# Reading the interface between a nanobody and a MoaD/ThiS protein

The target, a bacterial MoaD/ThiS family protein: MHDGSKTIRVTVRLFTGLDKDVGEVGQNPRDGITLNLPKGTRLRKLTKMLDLPDRYSLAYFVNGKQVGLLRKLRDGDEVACLRPSAGG

The starting nanobody: QVQLVESGGGLAKPGGSLRLSCVATGTLYYVLNEGWYRQAPGKDRELVAEIMRGGSINYADSVKGRFTISRDDAKNAVYLQMSDLKSEDTAVYYCNILDLYRKGSGYDSALYWGQGTRVTVSS

Structure prediction before any mutation:
Amino acid sequence: MHDGSKTIRVTVRLFTGLDKDVGEVGQNPRDGITLNLPKGTRLRKLTKMLDLPDRYSLAYFVNGKQVGLLRKLRDGDEVACLRPSAGG
Amino acid sequence: QVQLVESGGGLAKPGGSLRLSCVATGTLYYVLNEGWYRQAPGKDRELVAEIMRGGSINYADSVKGRFTISRDDAKNAVYLQMSDLKSEDTAVYYCNILDLYRKGSGYDSALYWGQGTRVTVSS
């Protein structure tokens, strides 16, 4: 039997309108999305599973620190995804 | 309650083909990821192939060009077509599905696993 020791649990919060692009309308960024993922999952895979638009142009944060798409997720990670402010 | 049932495993000769099927019973709400994993005796479980919600597909290097993952959303089914089988492909194959559902004012997820189907490749 597969067990939970090979699974990580992360919370994802989508800001700047991204929450309207995922699944059914009405996702609340305050409560976020809790995902059970295989150990070793990288942020890029998470963005593809959620089918985030413009995912190479978004800003990503894990536990308050800006990160890139190759960041390996860890159990308990809090991921924030934002559209950057328009320039200037 | 969701249950995943794998089928299609069995005995094959090198160079042969098998098609694995995984059918979910019960209700799925918003599937984020569907995949096939395998575990050979004495080895850790490893990813074989997966389809993400947006259609992106990922394969382990050892199976690229030989295996094809596909899905049928109407049947809640995931398939693995295995061709050019090698003795190294001998393992128990498991499917999984990551499903997202509403919980309160947010979302939670469930990661379901099947019980496995055995594939043996020997001369």

The site has three parts. A target strand around Thr34 and Asn36 pairs with the nanobody's CDR3 backbone. A helix presents Lys45, Lys48 and Met49, mainly to CDR1 and CDR2, and a stretch from Val22 to Gly32 meets CDR1 and CDR3. Numbering is sequential along each chain, with no antibody scheme applied.

All structures and effects here are a model's predictions, plausible but never checked by measurement. Each design modifies the best one so far, called the template. Changes always refer to nanobody residues.

## The helix and its surroundings

The first design combines Gly54Ser and Leu98Asn. Gly54 brushes the target's Lys48 and Asp51, while Leu98 rests on Met49. The pair is expected to help and becomes the template. Ser54 only grazes Asp51, but Asn98 keeps the Met49 contact and hydrogen-bonds to the target's Asn36 backbone. Elsewhere, the nanobody's Tyr37 bonds to Lys45 and its Leu111 settles on the strand, though a few other contacts fade. An amide may suit this spot between helix and strand, but neither change is tested alone.

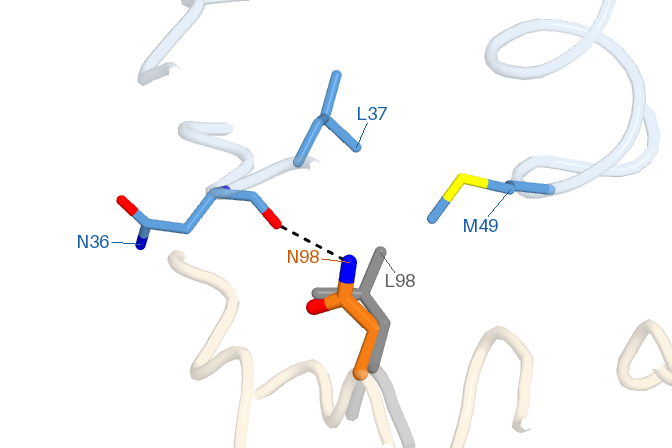
Leu98Asn beside Asn36, Leu37 and Met49, with the old side chain gray, the new one orange and target residues blue. Here and below, any dashes link polar atoms that lie close in one sampled model; the discussion ignores those that don't recur across predictions.

Next come Ile57Thr, Ser105Gly and Ala110Val. Only Ser105 has steady contacts, pairing backbones with the target's Arg30 and Asp31 and adding a further hydrogen bond to Asp31. Predicted affinity is lower. Gly105 keeps the backbone bonds and the other two still make no lasting contact, so the contacts explain little.

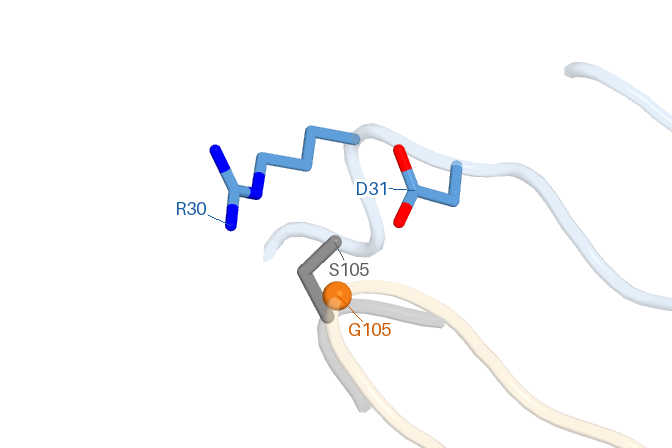
Ser105Gly with the target's Arg30 and Asp31.

Asn58Asp alters a CDR2 residue with no steady partner. This design is superior by the score and is carried forward. Asp58 forms a salt bridge with the target's Lys48, so the gain probably comes from placing a negative charge beside the positive helix.

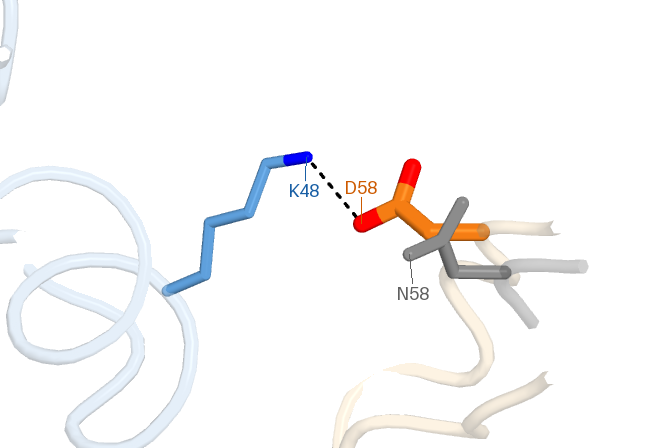
Asn58Asp and the target's Lys48.

## CDR1 and the strand edge

Leu32Arg and Asp108Glu replace residues that respectively pack on the target's Met49 and hydrogen-bond to Thr34. Together they are expected to hurt. Arg32 bonds to the Met49 backbone and Glu108 bridges to Arg9, but the nanobody's Asn33 leaves Met49 and its Lys103 approaches the likewise positive Arg9. Those costs may outweigh the new bonds.

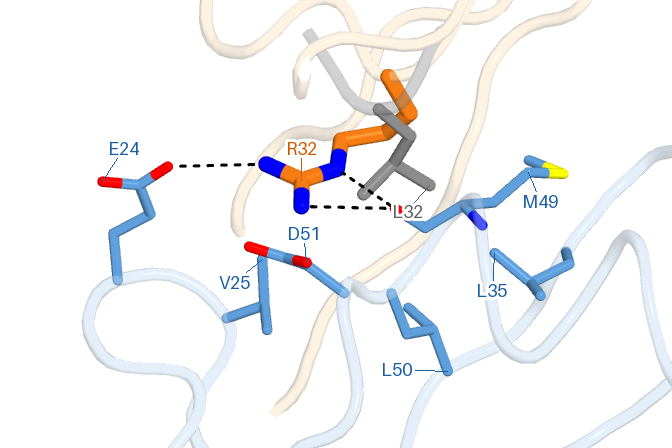
Leu32Arg near the target's Met49, Leu50 and Asp51.

Tyr30Arg removes a ring lying on the target's Gly23, while Ser105Gly again alters the link to its Arg30 and Asp31. Predicted affinity is about the same, and the template stays. The nanobody's new Arg30 bonds to the Val22 backbone while Gly105 hardly reaches Asp31, so a gain and a loss may cancel.

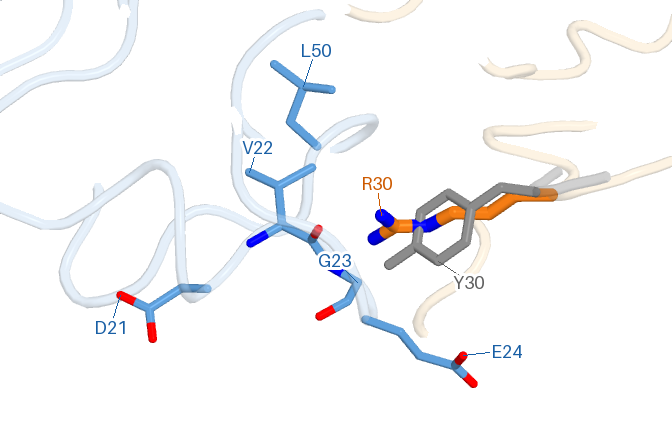
Tyr30Arg beside the target's Val22, Gly23 and Glu24.

Ser109Arg and Leu111Lys both face the strand. Ser109 hydrogen-bonds with the target's Thr34 and Asn36 and sits against Leu35, while Leu111 covers Asn36, Leu37 and Pro38. The design is far inferior by the score, and the model cannot place it reliably. Two long, charged side chains probably do not fit this close pairing.

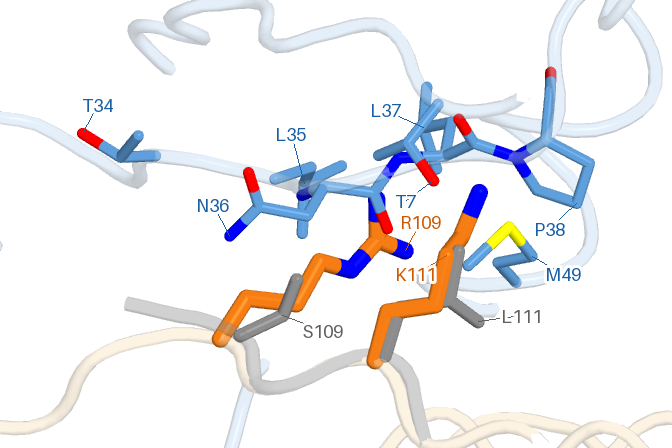
Ser109Arg and Leu111Lys overlaid on the template's pose, along target residues Thr34 to Pro38.

Ser54Ala and Asn96Gln alter residues that just graze the target's Asp51 and Pro38. The pair is expected to make little difference and is not kept. Ala54 packs on Asp51 and Gln96 has no steady partner, suggesting that both positions are peripheral.

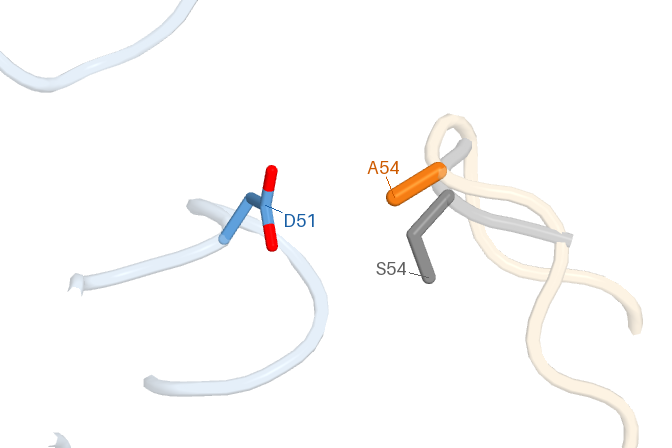
Ser54Ala next to the target's Asp51.

Asp58Tyr, Tyr107Glu and Leu111Tyr arrive together. Asp58 holds the target's Lys48, and Leu111 covers Asn36 to Pro38. Tyr107 lies on Val25, Pro29 and Ile33 while pairing backbones with Gly32 and Thr34. Predicted affinity falls. The nanobody shifts, with Glu107 turning to Arg9 and Asn36, Tyr111 also reaching Thr7, and Tyr58 finding no partner. The lost salt bridge, ring packing and backbone pairing could all contribute.

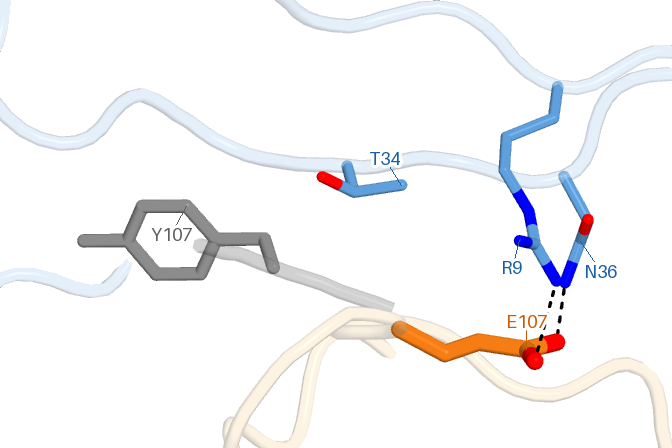
Tyr107Glu with the target's Arg9, Thr34 and Asn36, the old binder overlaid on the new pose.

## Packing on the helix and strand

Met52Asp replaces a side chain lying across the target's Lys48 and Met49. It is expected to hurt badly, and no dependable pose emerges. Despite the nearby lysines, this position seems to need a nonpolar surface that a short, charged aspartate cannot supply.

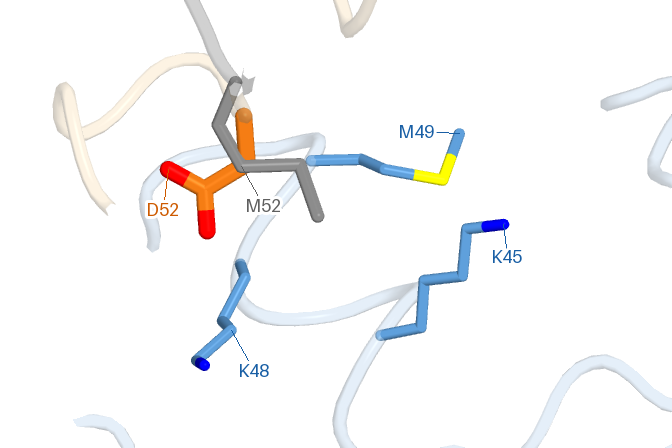
Met52Asp with the target's Lys45, Lys48 and Met49.

Asn98Gly and Leu111Pro affect the bond to the target's Asn36 backbone, a Met49 contact and the packing over Asn36 to Pro38. Predicted affinity is much lower. Neither new residue holds the target, the pose moves, and the nanobody's Tyr37 and Glu50 lose contacts with Lys45. The two original side chains may jointly steady the base of CDR3.

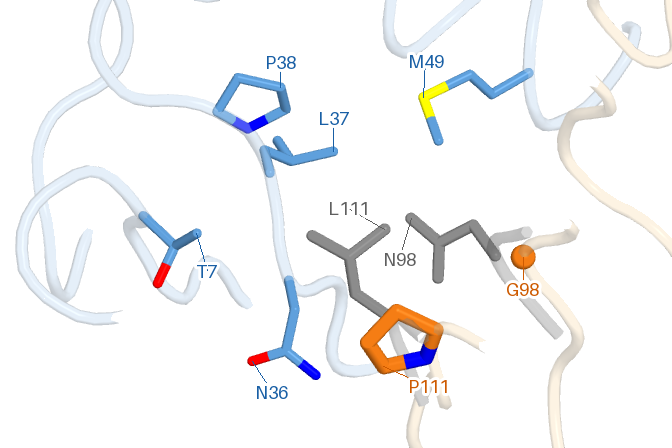
Leu111Pro and Asn98Gly near the target's Asn36, Leu37, Pro38 and Met49.

Leu100Phe enlarges a residue in light contact with the target's Val22, Ile33 and Leu35. The result is far inferior by the score. Phe100 packs on Val25, Ile33 and Leu35, but the nanobody's Tyr107 leaves Ile33 and Ser105 loses a backbone bond. The ring may gain its contacts by displacing the rest of the loop.

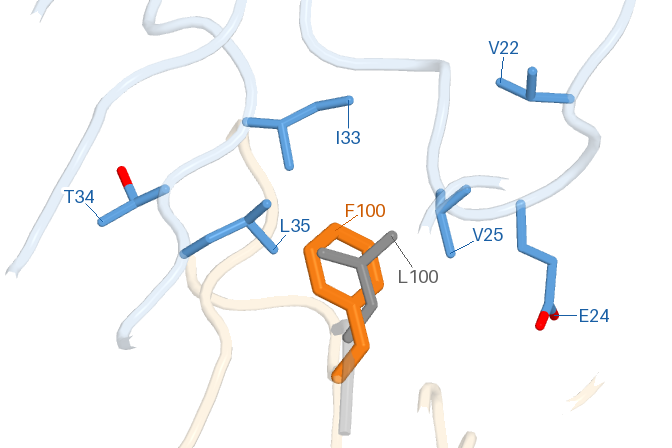
Leu100Phe among the target's Val22, Val25, Ile33 and Leu35.

Ser56Arg changes a residue that skims the target's Lys48. Predicted affinity drops sharply. Arg56 lies against Lys48 and near the target's Arg55, making repulsion between positive charges the likely cause.

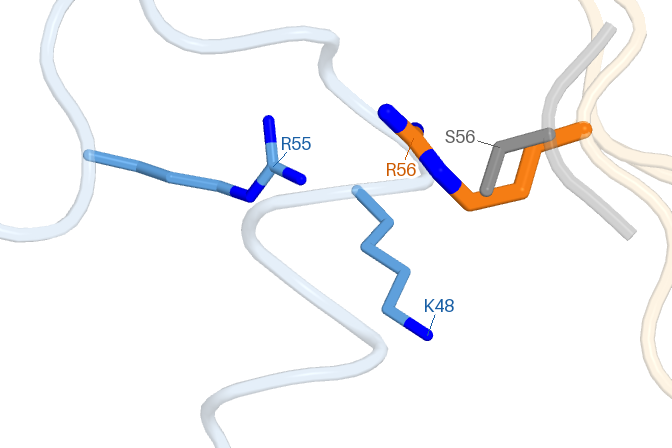
Ser56Arg with the target's Lys48 and Arg55.

Asp58Thr swaps the salt-bridge partner of the target's Lys48 for a neutral residue. This is expected to hurt. Thr58 makes only glancing contact, further evidence that charge is what matters here.

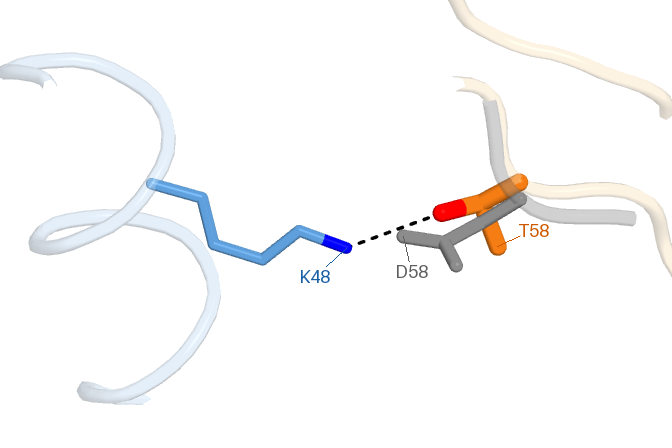
Asp58Thr beside the target's Lys48.

Ser109Thr adds one methyl group to the residue held against the target's Thr34, Leu35 and Asn36. The design is far inferior by the score, with no trustworthy placement. Threonine keeps the hydroxyl, so the likely problem is a lack of room for its branch.

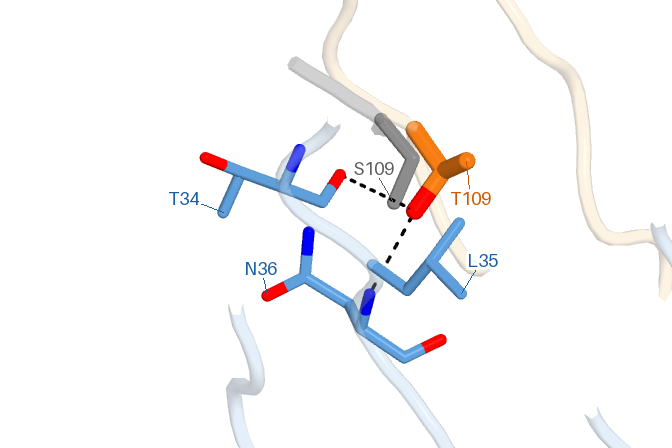
Ser109Thr with the target's Thr34, Leu35 and Asn36.

Leu100Ala shrinks the side chain that brushes the target's Val22, Ile33 and Leu35. Predicted affinity is lower. Ala100 packs only on Val25. With phenylalanine also disfavored, leucine appears to be about the right size for this nonpolar patch.

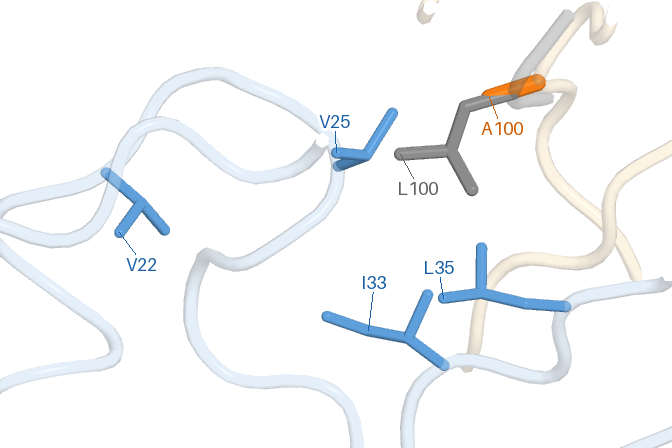
Leu100Ala near the target's Val22, Val25, Ile33 and Leu35.

## Across the three CDRs

Tyr30Arg, Met52Phe and Ser105His span all three loops. Tyr30 rests on the target's Gly23, Met52 covers Lys48 and Met49, and Ser105 bonds to the target's Arg30 and Asp31. The combination is expected to help and becomes the template.

The nanobody's Arg30 bonds to the Val22 backbone, Phe52 extends its packing to Lys45, and His105 lies on Asp31 with the backbones paired. Its Ser56 also gains a hydrogen bond to Lys48. A broader nonpolar cover for the helix is a plausible contributor, but the credit cannot be divided among the three changes.

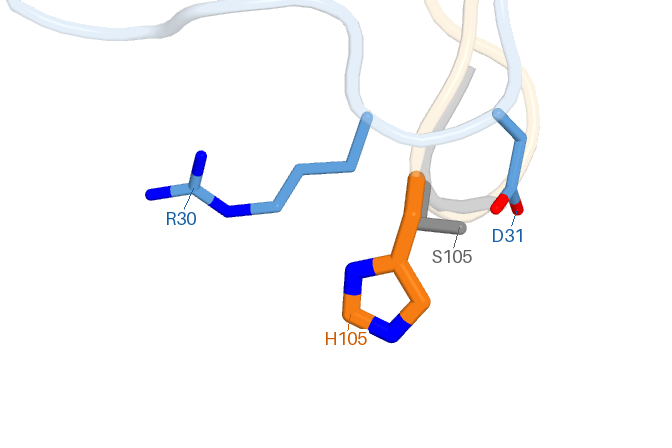
Ser105His with the target's Arg30 and Asp31.

Asn33Gln, Arg102Gln and Leu111Ala alter, respectively, packing on the target's Met49, a hydrogen bond to Gln27 and the cover over Asn36 to Pro38. This design is inferior by the score. Gln33 still meets Met49, but Gln102 and Ala111 scarcely reach the target, and the nanobody's Asn98 loses its bond to Asn36. The looser hold on the strand may be part of the cost.

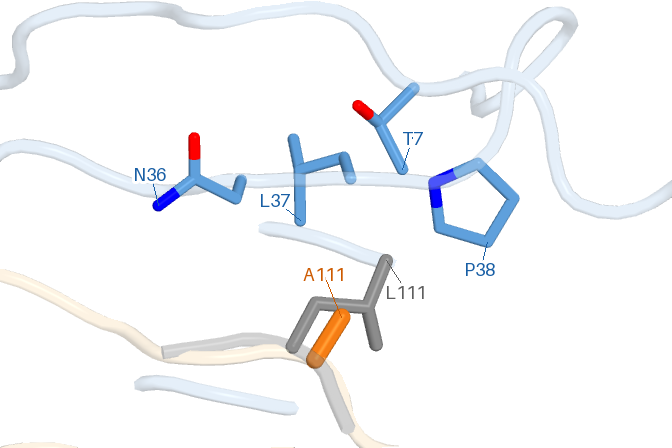
Leu111Ala beside the target's Thr7, Asn36, Leu37 and Pro38.

Arg30Thr and Leu100Thr replace the residue bonded to the target's Val22 backbone and the one brushing Val22, Ile33 and Leu35. Predicted affinity goes down. Both threonines settle on Val25, and CDR3 picks up a few contacts that apparently do not repay the lost bond and smaller nonpolar surface.

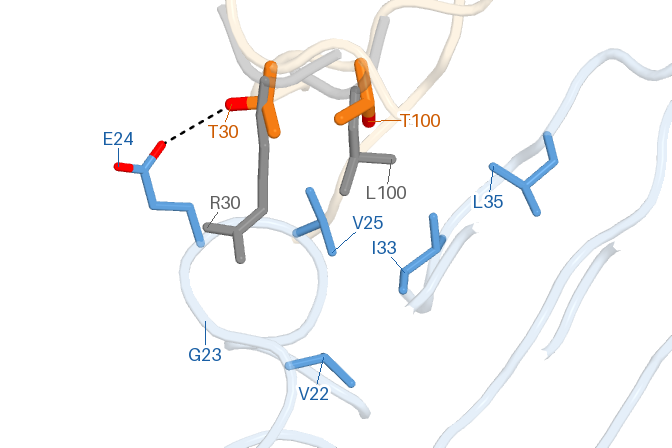
Arg30Thr and Leu100Thr near the target's Val22, Val25, Ile33 and Leu35.

Asp58Thr returns with Asn98Ser. Asp58 now bridges to both Arg44 and Lys48 of the target, while Asn98 links the Asn36 backbone and Met49. The pair is expected to hurt. Thr58 and Ser98 only graze Lys48 and Met49, and the nanobody's Ser56 loses its bond to Lys48. The missing charge and shorter reach probably explain the decline.

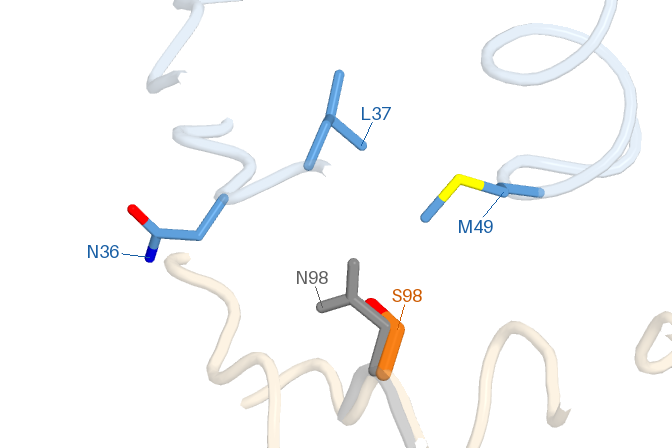
Asn98Ser with the target's Asn36, Leu37 and Met49.

## What this target asks of a binder

The best design carries Tyr30Arg, Met52Phe, Gly54Ser, Asn58Asp, Leu98Asn and Ser105His. It is far superior to the start by the score, and its modelled interface is confident.

Its sequence: QVQLVESGGGLAKPGGSLRLSCVATGTLYRVLNEGWYRQAPGKDRELVAEIFRSGSIDYADSVKGRFTISRDDAKNAVYLQMSDLKSEDTAVYYCNINDLYRKGHGYDSALYWGQGTRVTVSS

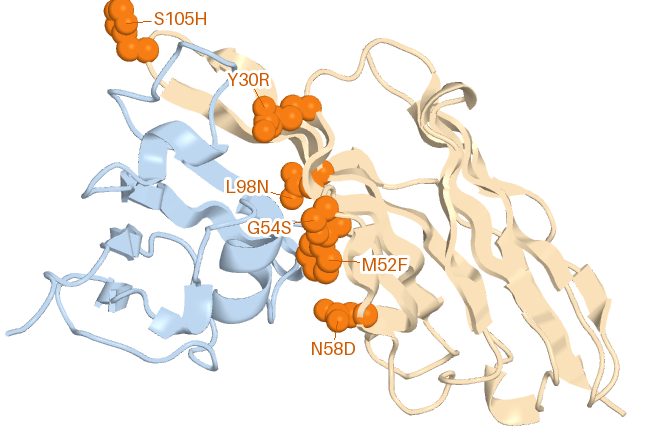
The final complex, with the target pale blue, the binder pale orange and side chains that differ from the start as orange spheres.

At the target's helix, the predictions favor a nonpolar center with an acidic rim. That means phenylalanine or methionine at nanobody position 52, with Leu32 also covering Met49, while Glu50 and Asp58 meet the target's Lys45, Arg44 and Lys48. Position 56 suits a small polar residue.

Along the strand, they favor close backbone pairing through the nanobody's Tyr107 and Ser109, with the small serine preserved. Leucines at 100 and 111 supply moderate nonpolar bulk, and Asn98 reaches the target's Asn36 backbone. Arg30 and His105 on the nanobody suit the outer contacts, though the evidence for them comes only from combined changes.

The predictions argue against aspartate at 52, arginine at 56, a neutral residue at 58, anything larger than serine at 109, and either a ring or a much smaller side chain at 100.